# Substitutions in a minibinder against a Lysobacter HutD family protein

The target is a HutD family protein from an unclassified Lysobacter, possibly a single domain of it: MQVDQHIIRFAAIHPQAWKNGAGTTREIAREGECDAWQWRISIADVVAEAPFSSFPGVDRILVLLEGEGIALTFEDGQRMDVLPPFGSARFAGEAALVGTPVSGATRDFNLMWQRSQVSASLEVRPLVGSMVVFKAAEETWMVHVLEGTMRLPDSEEDLSRGDTLTLRGNARTKVRLEGAGTALLIRLRPLDESAS

The starting design is a 77-residue minibinder: DDDDEFDLDLDELLNFIVYDFGDPLFILDENGNIWRVYDDDDDYWRARRVSIDDDSDYDDEVLEALRELAEAFERLR

Predicted complex (target, then binder):
């Protein structure tokens, strides 16, 4: 079985404006239907304070990509500050909260997943020369370029800042990345037991 | 020693990002420790902790790459 390797170019994603005018969203990828997805990744540009939509049953990680920070203020009075470089916050999608850019607009990476259906992890990792991503069967890997440039030597494809590599398929394999920079490394695995 | 080494099977290895600087493979844990990873005769992998400042097992180019990796990770923590 071959791993399905696909590159999603940041420049090819059309932003969708929010109704309230406080930002835009670019959806990078999802698993499932628009109203019944298992996981979803996106980039939001936030230019003004705005409430976050509620997503029952969903867990989220937000990573600051650009800007000086965004404050997340929860209805219970808790506050999380998401600060450079590439700070992150994990929170429940049901949470009622307001996001406030601290000093100018921010760009934010969002990973959302149905907590009862998906196991998700996200790491920020440097690339110094070469790294290898090992993909388990039934697992989806994603690599999002935060800084620098990266190359897939086997396919001779390059990744620039904002681009996303996805690795899907039901086979165990490995993929080499070469270059210098910083990446978000995301892995997603279904929680339901299936015959292997 | 248990503090400086541990074993892992392939499923456990798949949970790590592997840095390849030639023959030796390395992993970086969440605390910034670097571990050399090598194949064991029992179809297991073994990880041994690397000390960048006083480890003479590697040539200068590998040591420089490991130093760059540790410094880059520290800036991201």
């Amino acid at each position: 079985m071959q791993v399905d390797q696909h590159i999603i170019r940041f420049a090819a994603i059309h932003p969708q404006a929010w109704k309230n005018g406080a930002g835009t969203t670019r959806e990078i990828a999802r698993e499932g239907e628009c109203d019944a997805w298992q996981w979803r990744i996106s980039i939001a540009d936030v230019v003004a304070e705005a409430p976050f939509s509620s997503f029952p049953g969903v867990d989220r990680i937000l990573v600051l990509l650009e800007g000086e920070g965004i404050a997340l203020t929860f209805e219970d009075g808790q506050r999380m500050d998401v600060l450079p470089p590439f700070g992150s916050a994990r929170f429940a999608g049901e949470a009622a909260l307001v996001g406030t850019p601290v000093s100018g607009a921010t760009r934010d990476f969002n990973l959302m997943w149905q907590r009862s259906q998906v196991s998700a992890s996200l790491e920020v990792r440097p690339l110094v020369g070469s790294m290898v991503v090992f993909k388990a069967a039934e697992e989806t890997w994603m690599v999002h370029v935060l800084e620098g440039t990266m190359r897939l030597p086997d396919s001779e494809e390059d990744l620039s800042r904002g681009d996303t590599l996805t690795l899907r398929g039901n086979a165990r394999t490995k993929v080499r990345l070469e270059g210098a920079g910083t990446a978000l490394l995301i892995r997603l695995r279904p929680l339901d037991e299936s015959a292997s | 020693d248990d503090d400086d080494e541990f074993d892992l099977d392939l499923d456990e290895l798949l949970n790590f990002i592997v840095y390849d600087f030639g023959d030796p493979l390395f992993i970086l844990d969440e605390n910034g420790n670097i571990w050399r990873v090598y194949d064991d005769d029992d179809d297991y992998w073994r990880a041994r902790r690397v000390s960048i400042d006083d480890d003479s097992d590697y040539d200068d180019e590998v040591l420089e790459a490991l130093r760059e990796l540790a410094e880059a990770f520290e800036r991201l923590r």

The site is mostly beta strand. Binder residues V18 and D20 pair with the backbone of target V132 and S130. The binder's first helix lies near target F134, R172 and R187, and its second covers target P126 and V128. Throughout, residues numbered up to 77 are the binder's, and higher numbers are the target's.

All structures and outcomes here are computed predictions, with no assay behind them. Each round alters the incumbent, the best design so far, and is judged against it.

## Round 1: D to E at position 11

D11, in the first helix, forms a salt bridge with target R172. With E in its place, predicted binding is a wash, and the starting design remains the incumbent.

E11 keeps the charge but finds no lasting partner. Elsewhere, binder L69 meets target P126 and binder R75 pairs with target E147. Either the original bridge is worth little or these contacts make up for it.

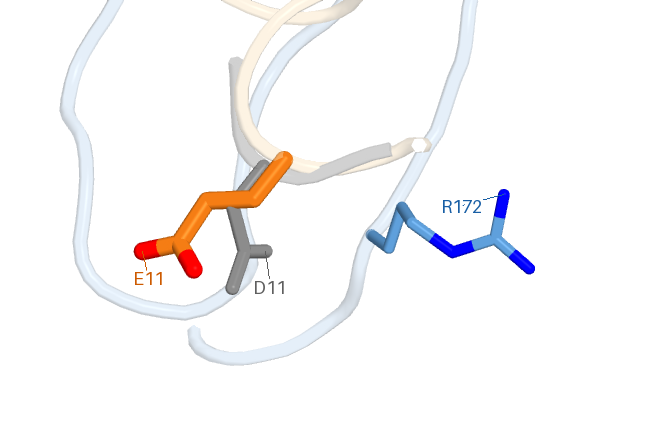
D to E at position 11 beside target R172, with the old side chain gray, the new one orange and the target blue. The close-ups each come from a single predicted structure, whose polar contacts are dashed; the text follows the consensus of the predictions, so the two can differ.

## Round 2: Y to I at position 19 and D to W at position 20

Both residues sit in the pairing strand. Y19 hydrogen-bonds to the backbone of target P126 and rests against M131, while D20 adds a salt bridge with target R176 to its backbone pairing. Predicted binding after these substitutions is greatly reduced, and both are discarded.

The variant cannot be placed on the target with confidence. Isoleucine lacks the hydroxyl, and tryptophan replaces a small acid with a bulky neutral ring, so either could be responsible.

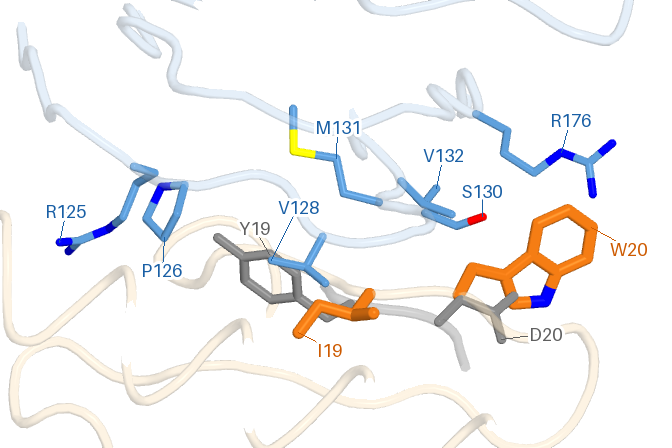
Y to I at position 19 and D to W at position 20, with target residues including P126, S130, M131 and R176.

## Round 3: V to A at position 18

V18 pairs with the backbone of target V132 and leans on F134. With alanine, computed binding comes out about equal to the incumbent's, so the substitution is not adopted.

A18 preserves both interactions. Binder L13 now reaches target F134, while binder N15 loses its hydrogen bond to R187. Strand pairing uses main-chain atoms, which probably explains why a smaller side chain suffices.

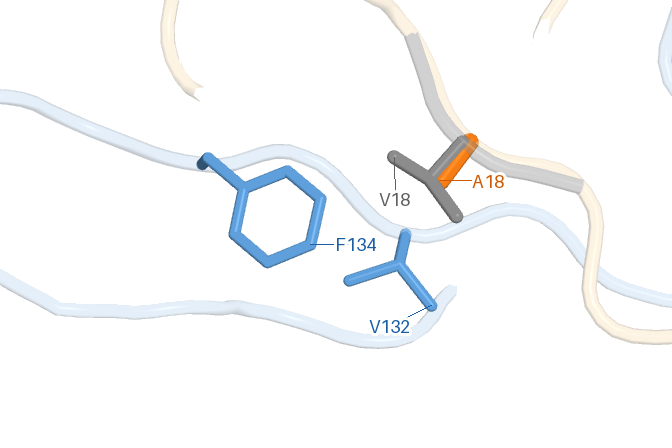
V to A at position 18, with target V132 and F134.

## Round 4: F to Y at position 16 and V to A at position 18

F16 lies in the loop before the pairing strand and has no persistent target contact, while V18 meets V132 and F134. This variant is a keeper, predicted to bind far better, and it becomes the incumbent.

Y16 only grazes target F134, and A18 retains the contacts of valine. Nearby, binder I17 trades target W141 for V133, Y19 gains V128, and D20 settles against S130, lying less closely along R176 but keeping the salt bridge. Since A18 alone made no difference, the tyrosine or the combination probably matters, perhaps by reseating the strand.

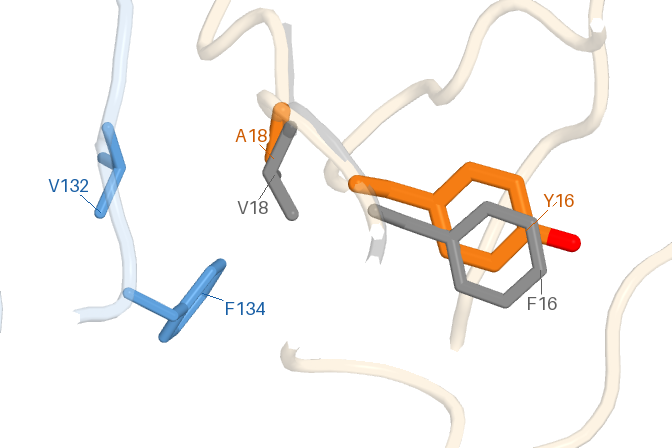
F to Y at position 16 and V to A at position 18, with target V132 and F134.

## Round 5: D to E at position 20 and F to Y at position 73

D20 engages target S130 and R176, and F73, in the second helix, touches target P126. Modelled binding after these substitutions is far worse than the incumbent's, and the pair is rejected.

Y73 still touches P126. E20 keeps the backbone pairing and the R176 bridge, shifts toward V132 and adds a bridge to target K174. However, binder I17 swings back from V133 to W141, and Y19 loses V128. The longer acid may disturb the strand's seating, though this round cannot separate the substitutions.

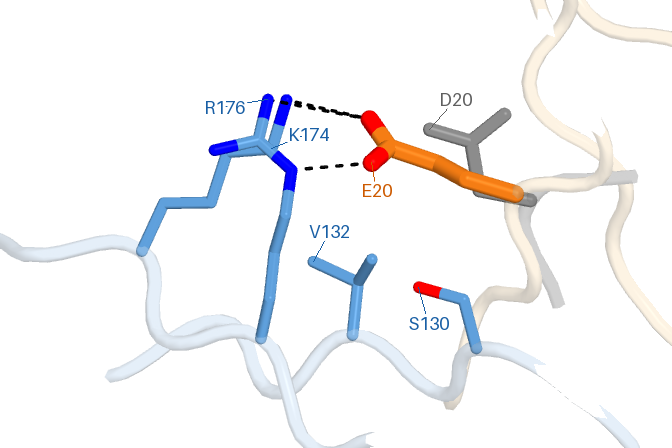
D to E at position 20, with target S130, V132, K174 and R176.

## Round 6: A to L at position 65 and F to Y at position 73

In the second helix, A65 brushes target V128 and F73 rests on P126. If this pair is tested, it is expected to come out ahead of the incumbent, so both substitutions carry forward.

L65 still only brushes V128, and Y73 stays on P126. The contacts do not explain the gain, and neither substitution can claim it alone. Y73 is evidently acceptable here, which points suspicion at E20 in round 5.

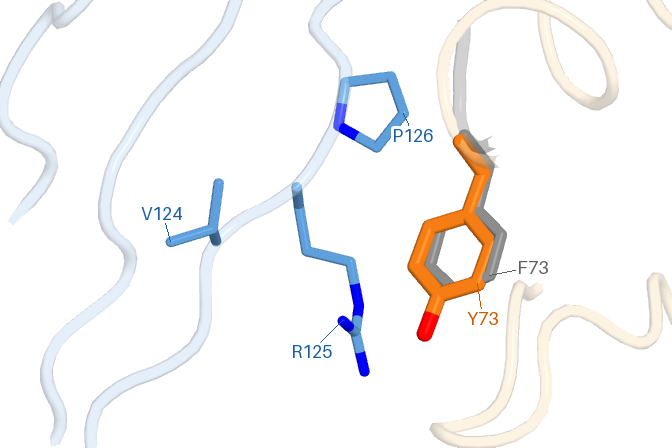
F to Y at position 73, with target V124, R125 and P126.

## Round 7: D to Y at position 40 and A to R at position 72

D40 sits in a strand away from the interface, while A72, in the second helix, lies against target P126. The predicted outcome, with the incumbent as the point of comparison, is a loss, and neither substitution is kept.

Y40 does not engage the target. R72 stays on P126 and hydrogen-bonds to the backbone of target G181, while binder L14 loses A136. A long, charged side chain may fit poorly where alanine sat, but the blame could be shared.

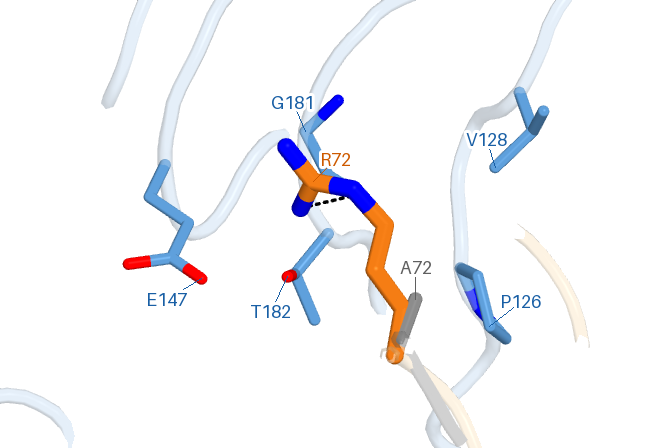
A to R at position 72, with target P126, V128, E147, G181 and T182.

## Round 8: D to E at position 20 and D to S at position 59

D20 holds target S130 and R176, and D59 is a loop residue with no regular target partner. Computed binding after these substitutions is reduced, and the incumbent stands.

S59 also stays clear of the target. E20 again bridges K174 and R176, while binder I17 again exchanges V133 for W141 and Y19 loses V128. The repeated pattern suggests that the extra salt bridge does not pay for the longer side chain.

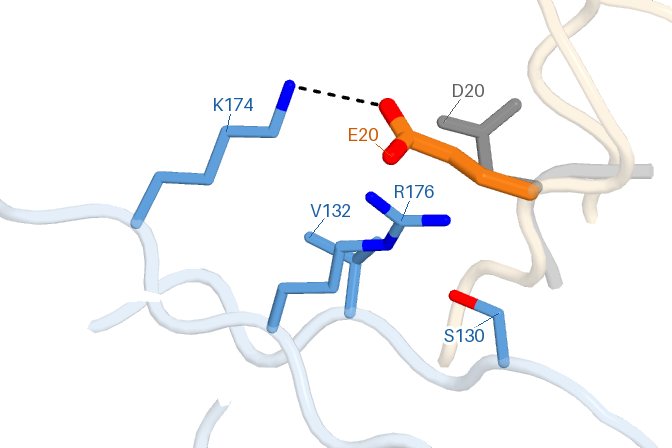
D to E at position 20, shown with target S130, V132, K174 and R176.

## Round 9: A to R at position 72

This round changes only A72, the small residue against target P126. With arginine, predicted binding comes out weaker than the incumbent's, so alanine stays.

R72 hydrogen-bonds to target T182 and the G181 backbone. Binder L28 gains a backbone bond to R125 but leaves P126, Y19 loses V128, and I17 moves from V133 to W141. Arginine is unfavorable by itself, plausibly because accommodating it costs more in nonpolar packing than its hydrogen bonds return.

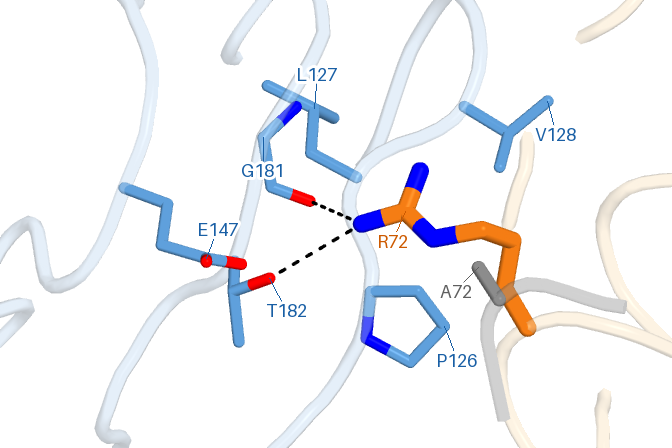
A to R at position 72, with target residues including P126, G181 and T182.

## Round 10: N to K at position 15 and F to E at position 21

N15, in the first helix, hydrogen-bonds to target R187. F21, in the loop after the pairing strand, covers target V128. This variant is one to drop, with far worse predicted binding.

K15 merely skims R187, and E21 makes only glancing contact with V128, G129 and S130. Binder I17, Y19 and L28 lose V133, V128 and P126, respectively. Both substitutions look mismatched: one puts a positive charge beside an arginine, and the other puts an acid against a nonpolar patch. Their shares of the loss are unknown.

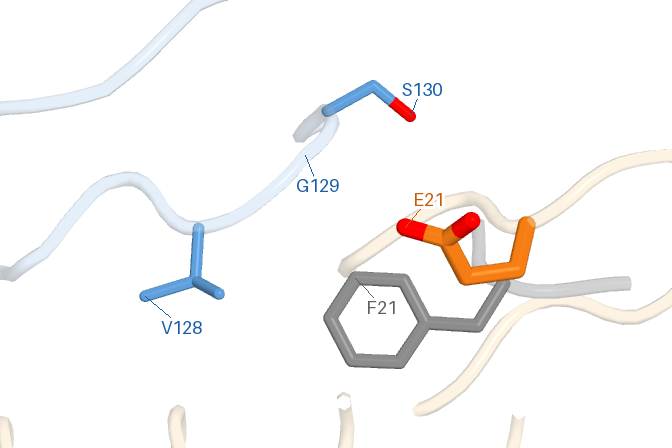
F to E at position 21, with target V128, G129 and S130.

## Round 11: D to Y at position 40

D40, which has no lasting target contact, is now replaced on its own. Modelled binding is worse than the incumbent's, and aspartate is retained.

Y40 makes no contact either, and the only difference is that binder I17 picks up target W141. The contacts offer no clear reason for the decline.

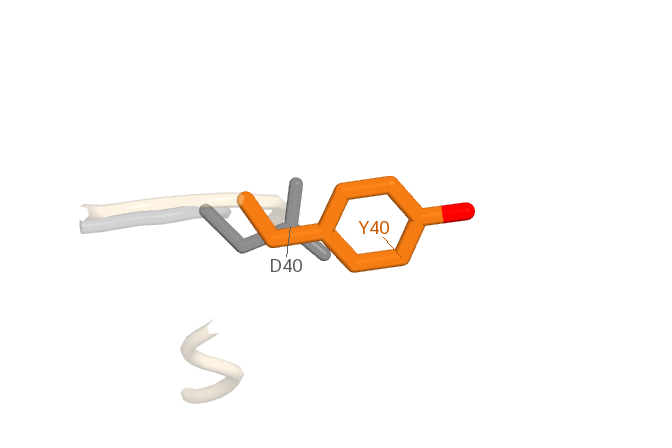
D to Y at position 40, with no target residue near enough to draw.

## Round 12: L to Y at position 69

L69, in the second helix, nestles against target P126 and V128. If tyrosine is tested here, it is expected to fall far behind the incumbent, so leucine stays.

No reliable bound arrangement emerges. A rigid ring with a polar tip is probably too large for the space that leucine fills.

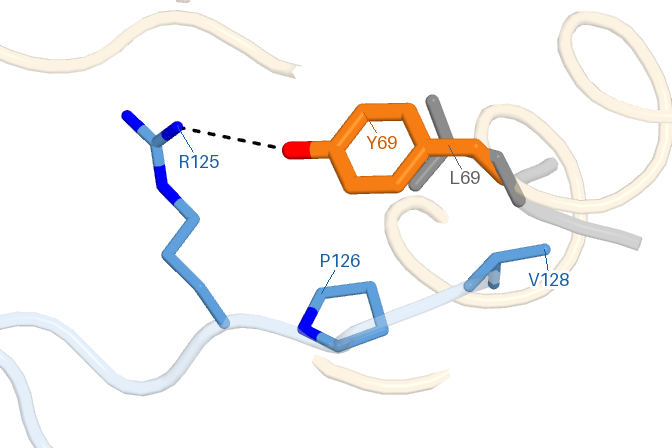
L to Y at position 69, with target R125, P126 and V128.

## Round 13: L to S at position 14

L14, in the first helix, lies against target F134 and A136. The predicted outcome for serine is a gain, and this variant becomes the incumbent.

S14 gives up those nonpolar contacts and forms a hydrogen bond, involving backbone, with target W141. With charged target residues E139, R187 and R189 nearby, a small polar residue may suit this spot better. Binder L13 and A18 still cover F134.

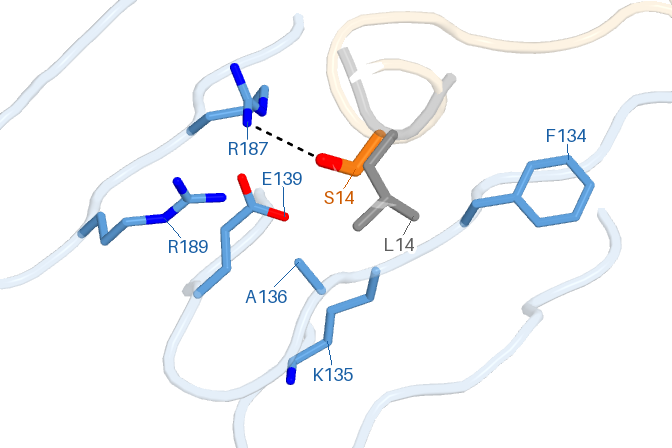
L to S at position 14, with target residues including F134, A136, E139 and R187.

## Round 14: L to K at position 13 and D to E at position 20

L13, in the first helix, rests on target F134, and D20 engages S130 and R176. Predicted binding after these substitutions is reduced, and both are set aside.

K13 lets go of F134, and binder L10 loses R172. E20 keeps its pairing and the R176 bridge while also touching V132. Uncovering the aromatic ring is a plausible cost, but E20 has accompanied other losses and may contribute.

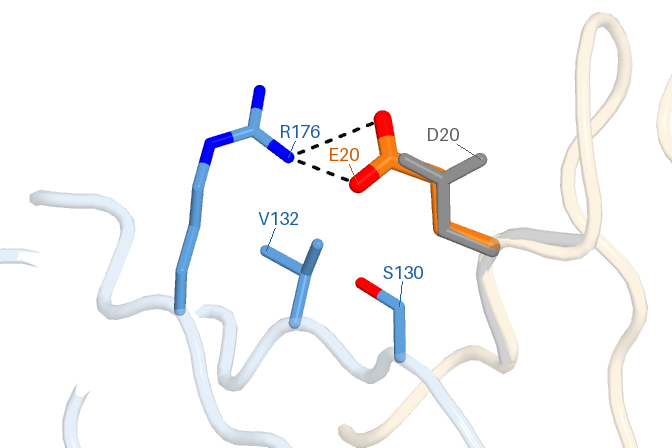
D to E at position 20, with target S130, V132 and R176.

## Round 15: D to Y at position 40

D40 still lies off the interface in the incumbent, which now carries S14. With tyrosine, computed binding comes out about level, and the incumbent is unchanged.

Y40 again has no target partner. The contacts do not explain why it is harmless here but costly in round 11.

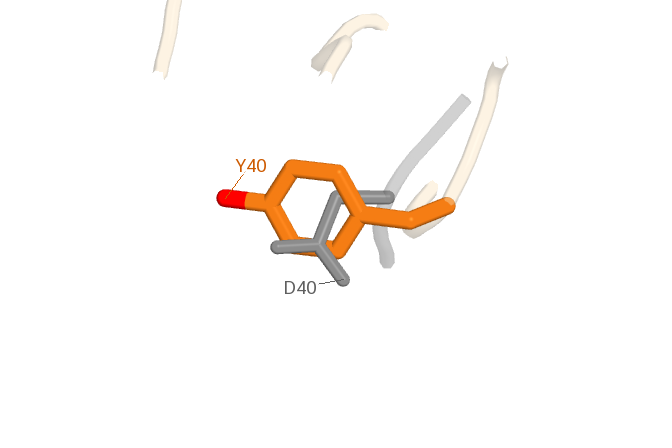
D to Y at position 40, too distant from the target for any of its residues to appear.

## The resulting design

The best design comes from round 13 and carries S14, Y16, A18, L65 and Y73: DDDDEFDLDLDELSNYIAYDFGDPLFILDENGNIWRVYDDDDDYWRARRVSIDDDSDYDDEVLELLRELAEAYERLR

It is predicted to bind far better than the starting design, with a confidently modelled interface.

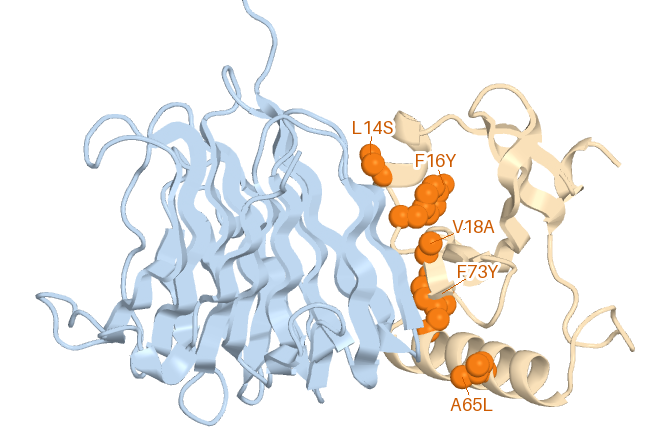
The whole final complex, with the target pale blue, the binder pale orange and the side chains that differ from the start as orange spheres.

## What this target wants from a binder

The predictions favor a binder strand paired with target S130 and V132. Alanine suffices at position 18, and tyrosine at 19 reaches P126, V128 and M131. Aspartate at 20 serves R176, whereas every variant with glutamate there fares worse, although none isolates it.

They also favor nonpolar cover on both sides of that strand. Binder F21, L28, L69, A72 and L76 enclose the patch around target P126 and V128, while L13 and L25 meet F134 and I17 meets M131, V133 and L185. Beside target W141 and R187, the small polar S14 and N15 fit well. Y16 with A18, and L65 with Y73, are supported as pairs.

The models disfavor an aromatic ring at 69 and arginine at 72 and, less certainly, charges at 13 and 21 or lysine at 15. Added salt bridges and hydrogen bonds bring no predicted benefit here when the surrounding nonpolar fit loosens.